Nanobody design against Maritalea myrionectae 3-oxoacyl-[acyl-carrier-protein] reductase

An arginine on a surface helix marks this site on 3-oxoacyl-[acyl-carrier-protein] reductase from Maritalea myrionectae. Near it lie a patch of leucine, alanine and valine side chains and a glutamate. The binder is a nanobody of 115 residues. All structures and outcomes described here come from structure prediction, and binding has not been measured.

Target sequence: MTANKPAKGALVVGATGGMGQAIALALAERHYQLVLVGRDGKALADLADRCAAVGGTAFTAAIDISDTSSLPDKIEAEIAKLDQLELMVHCAGTYAGGTADEADLAAWDHALDTNFRAFVHISRTALPAINKSGHGAVICIGSLGYAGPAIQVASKQALAGYCERLFEDVREYGTKVCLIRPGFVNTKFVNSARLDRTKMVQPDDIARTMFYVLDMPQTSCPSEIKLRPQFTPYKKS

Starting nanobody: QVQLQESGGGLVQPGGSLRLSCAASGSVSSIYAMGWYRQPPGKQREWVATILRNGDTRYADSVKGRFAISRDNAKNTVYLQMNDLKPEDTAVYYCNALKIYSSSWGQGTQVTVSS

Computed backbone of the complex, before any changes:
Amino acid sequence: MTANKPAKGALVVGATGGMGQAIALALAERHYQLVLVGRDGKALADLADRCAAVGGTAFTAAIDISDTSSLPDKIEAEIAKLDQLELMVHCAGTYAGGTADEADLAAWDHALDTNFRAFVHISRTALPAINKSGHGAVICIGSLGYAGPAIQVASKQALAGYCERLFEDVREYGTKVCLIRPGFVNTKFVNSARLDRTKMVQPDDIARTMFYVLDMPQTSCPSEIKLRPQFTPYKKS
Amino acid sequence: QVQLQESGGGLVQPGGSLRLSCAASGSVSSIYAMGWYRQPPGKQREWVATILRNGDTRYADSVKGRFAISRDNAKNTVYLQMNDLKPEDTAVYYCNALKIYSSSWGQGTQVTVSS
């Protein structure tokens, strides 16, 4: 950690979300230079201040990732602020409810754009820089993907299929690709009426899982990790 | 919610020392890190020092080597030992409990370094 080494750079998409803030702080503790992408500029600024307090440097980017028409240009401009980019963490997502026969199609289109299409555009833009390091990574936070509205399940499975092929496209650069699929995670956004928050996956567990992947030697890439609560978080009747 | 109780401020001559304390109560298990900020007269609040859950410490360049942050986990209390104080260290010092999604702040304690 000398003044002559370029800072390790990371792009965190969905940074103000439940898992995104924990990931950003954990990276900051390891002195990463960060680009924090989200929609809420004030929440981004508050997060950037907390990242600085624990040892990182953070740039904020208030970007609506569901609007993919200009997304590559906006992301390219933000990653150019980093000394180098070696890591992308994608943990953005939104929920759209309803049944397939009665869905609000605008809401479902928005969910697909946010949950899947944005990842395609952002990763395509970031990968040339990530690949240059020779030891880069793409960490995508998905979910178990077993239940919920059709658009939610579909978008989570699309991420899984995309990440599988993405690894084949970039593995020869030394770039790792890992899809982390958590169950219930204890974030401020979780409705806990029927759940014991102390038994959920904790946000720090996601960060520890990410570093397990990042710290793996170049001979191996954990490509998909399901991370479930050890004990059922459902409250007993 | 986390509540923070600060103490230890006061008037001190240049070159002197003070020790600030901050006791945390309430939802203390939610605390990711604790630290100190200061607001000099007429200036914006600035970061001073942080102690992480694992005990690692971080310092602003302006205080490195002069200030030491420490923690008593049994009492949920963080200390800031301030040595070799200079007039530019004059500020209201705020304790901060950093959480993943937010911060909790103390009321502030005045430190004045003056001849």

Residues are numbered sequentially along each chain, without an antibody numbering scheme. In the starting model, CDR1 residue Y32 lies against target L25 and E29 and hydrogen bonds to the latter. Binder W47 in the framework and T50 in CDR2 meet target A53, while CDR2 residues L52 and R58 cover target E29 and V54. CDR3 runs past the arginine, target R50, toward G18 and Q21. Each design is compared with the parent sequence, meaning the best one found up to that point.

The first design combines I100V and S102A in CDR3, and it ranks worse. Valine keeps the isoleucine's contacts with target Q21 and A22 and its backbone hydrogen bond to R50, but it is a carbon shorter and no longer reaches L25. Binder residue 102 only grazes target R50 in either form. The lost hydrophobic packing is a plausible cause, although the two mutations are not separated.

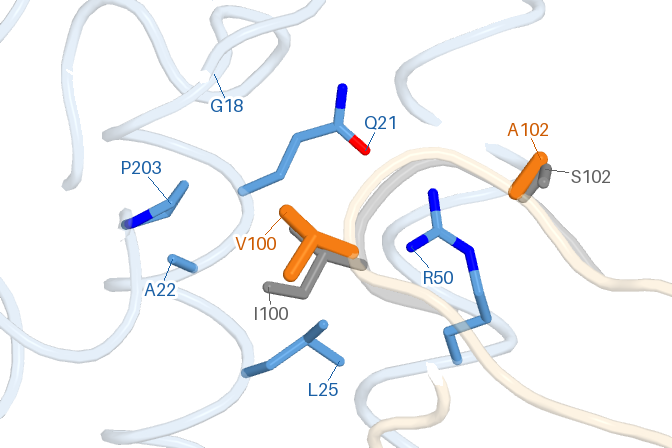
I100V and S102A near target Q21, A22, L25 and R50, with old side chains in gray, new ones in orange and target residues in blue. Dashes in these pictures mark polar contacts in a single prediction; the text goes by what most predictions agree on, which may be fewer bonds.

Pairing R58Q in CDR2 with K99Y in CDR3 is expected to reduce affinity. Binder R58 hydrogen bonds to the backbone of target E29 and V54 and rests against H31 and V54, whereas the shorter glutamine only skims this area. At binder position 99, the backbone hydrogen bond to target R50 gives way to faint contact with L25 and R50. Either change could account for the result.

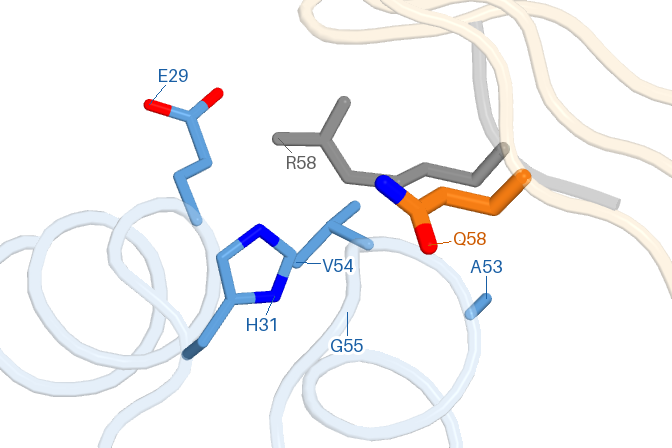
R58Q beside target E29, H31, A53, V54 and G55.

I100N, alone in CDR3, brings a large predicted loss. The isoleucine sits against target Q21, A22 and L25, but with asparagine the nanobody cannot be placed reliably, so its new contacts are unknown. A polar amide probably suits this largely nonpolar spot poorly, since it would shed water with little to bond to in return.

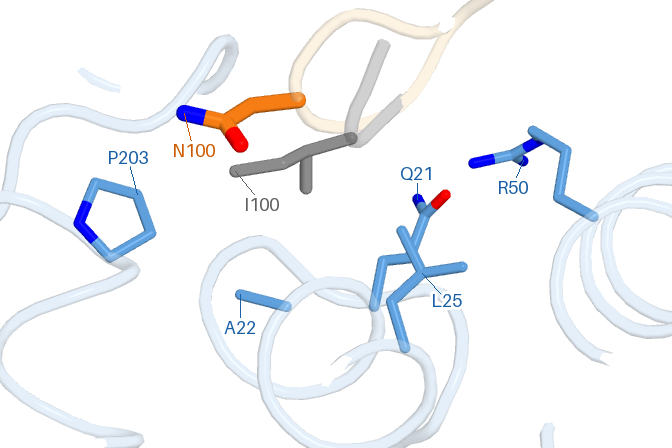
I100N laid onto the parent's pose, with target Q21, A22, L25 and R50.

With R58Y in CDR2, the design ranks far worse. No dependable binding orientation emerges. Tyrosine is large but lacks the flexible reach and multiple hydrogen bond donors of arginine, so it likely cannot reproduce the bonds to the backbone of target E29 and V54.

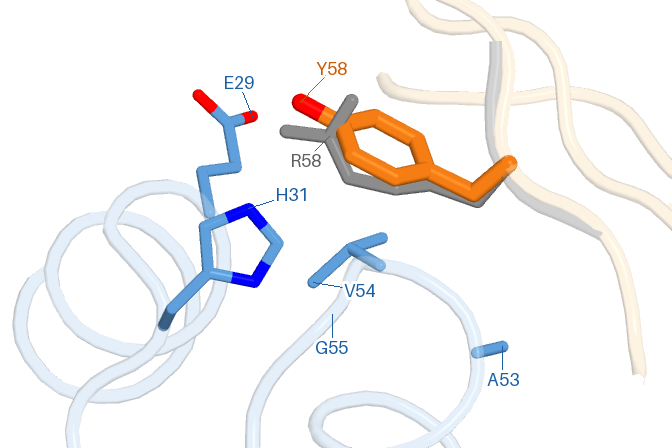
R58Y superimposed on the parent's pose, near target E29, H31 and V54.

The CDR3 mutations L98F and K99Q are together predicted to be highly damaging. In the parent sequence, L98 fits against target L25 and R50, and the backbone of K99 bonds to that same arginine. The new complex is too uncertain for its contacts to be read. A rigid ring may be too bulky at position 98, but a contribution from K99Q cannot be excluded.

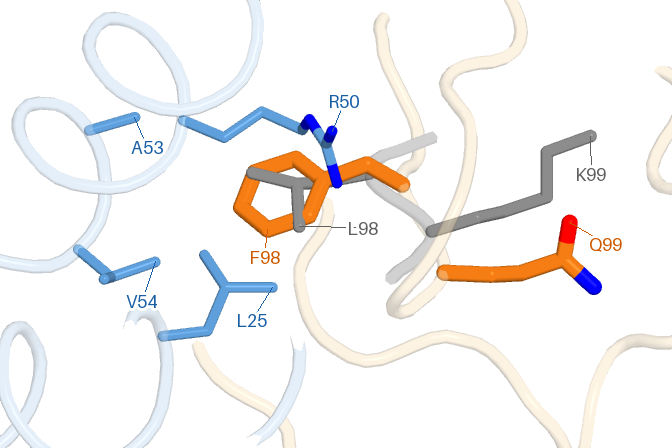
L98F and K99Q with target L25, R50, A53 and V54.

Y32L in CDR1 plus L98S in CDR3 is predicted to destabilize the complex greatly. Both original residues touch target L25, and the tyrosine also hydrogen bonds to target E29. The prediction settles on no trustworthy arrangement for this design. Leucine has no hydroxyl to offer the glutamate and serine has little nonpolar surface, so either or both could be responsible.

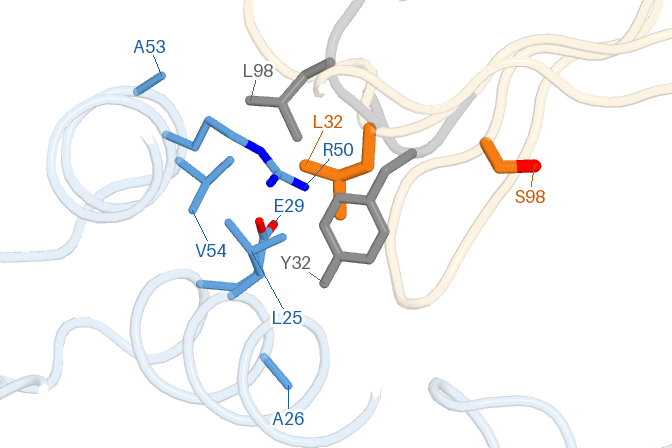
Y32L and L98S near target L25, E29, R50 and V54.

The single CDR3 mutation L98M is expected to enhance affinity. Leucine contacts target L25 and R50, while methionine keeps R50 and exchanges L25 for V54. Its unbranched, flexible side chain may settle more easily along the helix that carries target R50 and V54. This design becomes the parent sequence.

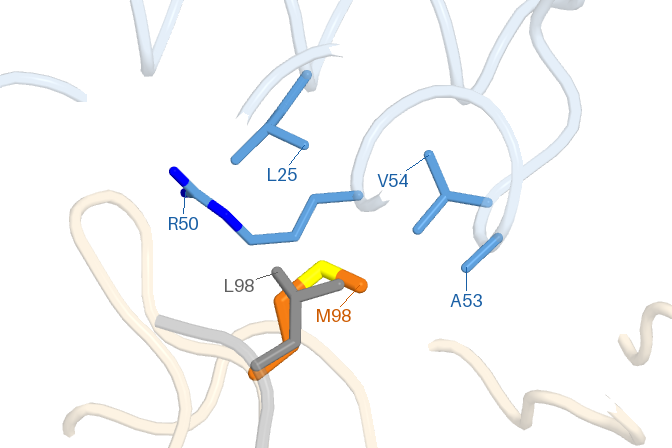
L98M among target L25, R50, A53 and V54.

Further along CDR3, Y101W gives a predicted gain. In the current parent, the tyrosine hydrogen bonds to the backbone of target G18 and lies against G18, Q21 and T187. Tryptophan preserves all of this and extends to target N186, K188 and P203. The indole presumably helps by covering more surface while still supplying a hydrogen bond donor. W101 is carried forward with M98.

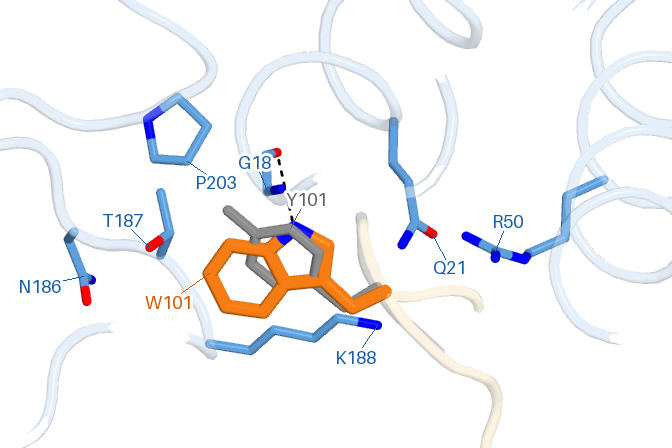
Y101W with target G18, Q21, N186, T187, K188 and P203.

K99L in CDR3 is predicted to be tolerated, ranking about level with the parent sequence. The backbone hydrogen bond to target R50 disappears, and leucine merely brushes target L25 and R50. This suggests that neither the lysine nor that bond is essential, and it points tentatively to R58Q as the costly half of the earlier pairing with K99Y. The parent sequence keeps K99.

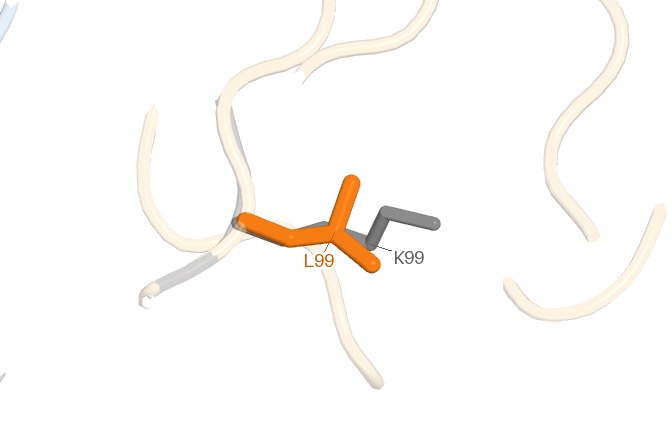
K99L, with no target residue near enough to be drawn.

Introducing L52D in CDR2 is expected to reduce affinity sharply. Leucine lies against target E29 and V54, whereas aspartate puts a negative charge close to that of E29. Binder R58 also loses its hydrogen bonds to the target backbone and its contact with H31. It now touches target G55, and binder Y32 gains bonds to the backbone of target L25 and A26, but these evidently do not compensate. Charge repulsion probably unsettles this side of the interface.

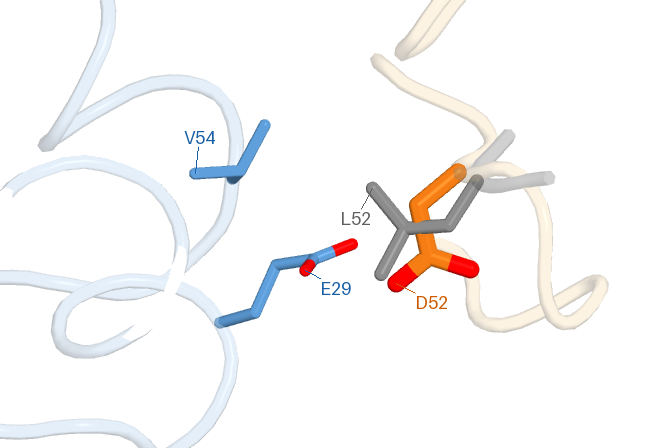
L52D next to target E29 and V54.

M98L, which restores the starting residue at this CDR3 position, ranks worse. The side chain regains target L25, gives up V54 and stays against R50. This mirrors the earlier comparison, so methionine is preferred whether binder position 101 holds tyrosine or tryptophan, and it stays in the parent sequence.

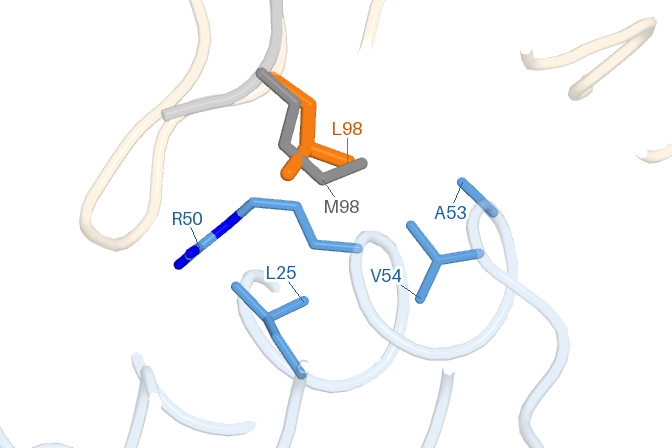
M98L with target L25, R50, A53 and V54.

Near the end of CDR3, S103Y produces a large predicted loss. Serine scarcely reaches target R50, while tyrosine lies firmly against it, so the contacts do not explain the outcome. One possibility is that the ring disturbs the loop or crowds an arginine that other CDR3 residues already engage.

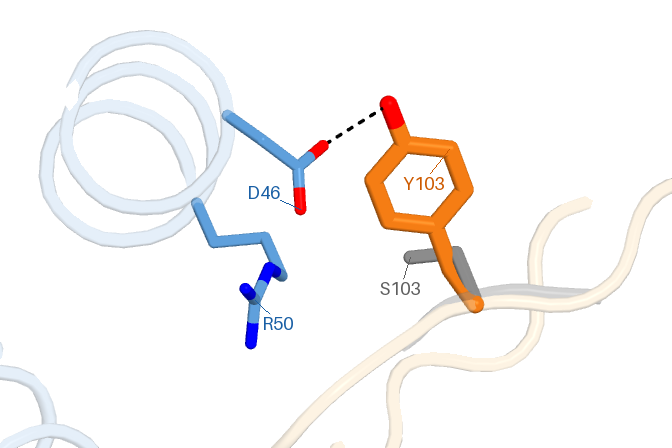
S103Y beside target D46 and R50.

W101T together with S102D in CDR3 is predicted to be advantageous. Threonine retains only the contact with target Q21, giving up the tryptophan's hydrogen bond to G18 and its packing there and on N186, T187, K188 and P203. Aspartate, like serine, makes only glancing contact with target R50. These contacts do not account for the gain. The new negative charge may be attracted to the arginine, but no salt bridge between them is modelled and neither mutation is tested alone. Both enter the parent sequence.

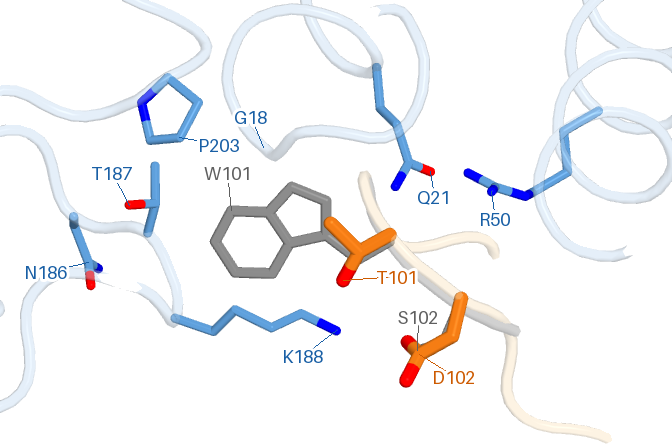
W101T and S102D near target G18, Q21, R50, T187 and P203.

A design carrying M98L and T101Y in CDR3 ranks far worse. Leucine touches target L25 as well as R50 and V54, and binder I100 also picks up target L25. Tyrosine adds to the Q21 contact by bonding to the backbone of target G18 and lying against G18, T187 and K188. The broader interface leaves the loss unexplained. The result agrees with the earlier preference for M98 and hints that reaching target V54 is not its whole basis, although the share of each mutation is unknown.

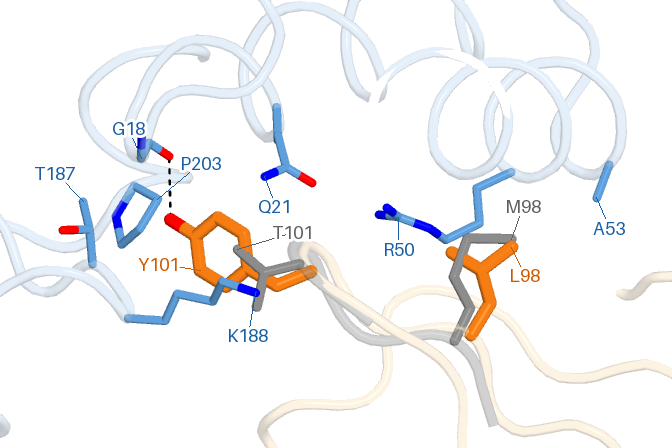
M98L and T101Y with target G18, Q21, R50, T187 and K188.

R58H in CDR2 is predicted to destabilize the complex severely. Histidine still meets target V54 and bonds to its backbone, but it loses the arginine's bond to the E29 backbone and the contact with H31. Elsewhere, binder Y32 gains a bond to the backbone of target L25, and binder T50 closes onto target A53, without making up the difference. As with glutamine and tyrosine, the likely shortfall is an inability to bridge target E29 and V54.

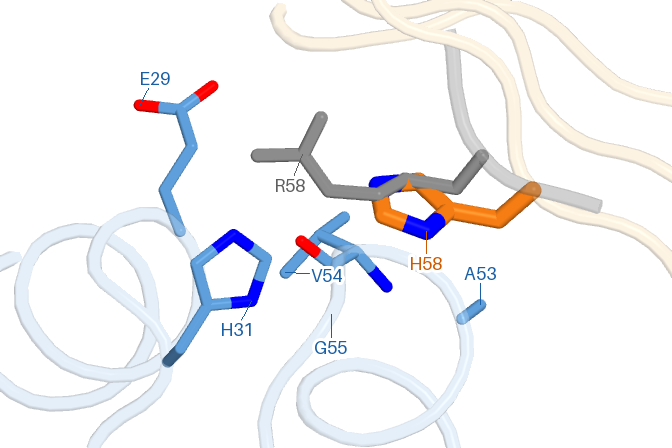
R58H near target E29, H31, V54 and G55.

The best design overall is the one produced by W101T and S102D. It differs from the starting nanobody by L98M, Y101T and S102D, ranks far better than it, and has a confidently predicted interface. Its model also shows a salt bridge from the unchanged CDR2 residue R53 to target D204.

Final nanobody: QVQLQESGGGLVQPGGSLRLSCAASGSVSSIYAMGWYRQPPGKQREWVATILRNGDTRYADSVKGRFAISRDNAKNTVYLQMNDLKPEDTAVYYCNAMKITDSSWGQGTQVTVSS

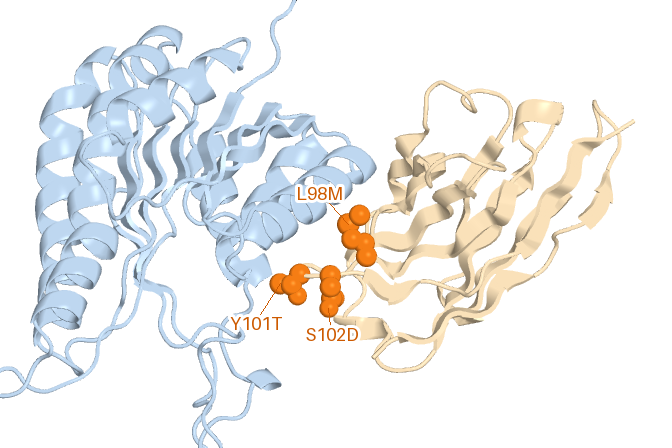
The whole final complex, with the target in pale blue, the binder in pale orange and the side chains changed by L98M, Y101T and S102D as orange spheres.

The predictions favor a binder that covers the nonpolar patch formed by target A22, L25, A53 and V54 and makes hydrogen bonds around its edge. In CDR2, they favor arginine at position 58 to span the backbone of target E29 and V54, and leucine at 52 beside the glutamate. In CDR3, they favor flexible methionine at 98 against target R50 and V54, and hydrophobic isoleucine at 100 against target Q21 and A22. Binder Y32 supplies both packing and a bond to target E29, though its role is never isolated. Position 99 accepts leucine as well as lysine. At 101, tryptophan ranks above tyrosine, but small threonine paired with aspartate at 102 ranks higher still.

The predictions argue against a negative charge at binder position 52, replacing R58, a polar amide at 100 and a bulky ring at 103. Phenylalanine and serine at 98 are also suspect, though each appears only alongside another mutation. Added contact alone is a poor guide to predicted affinity at this site.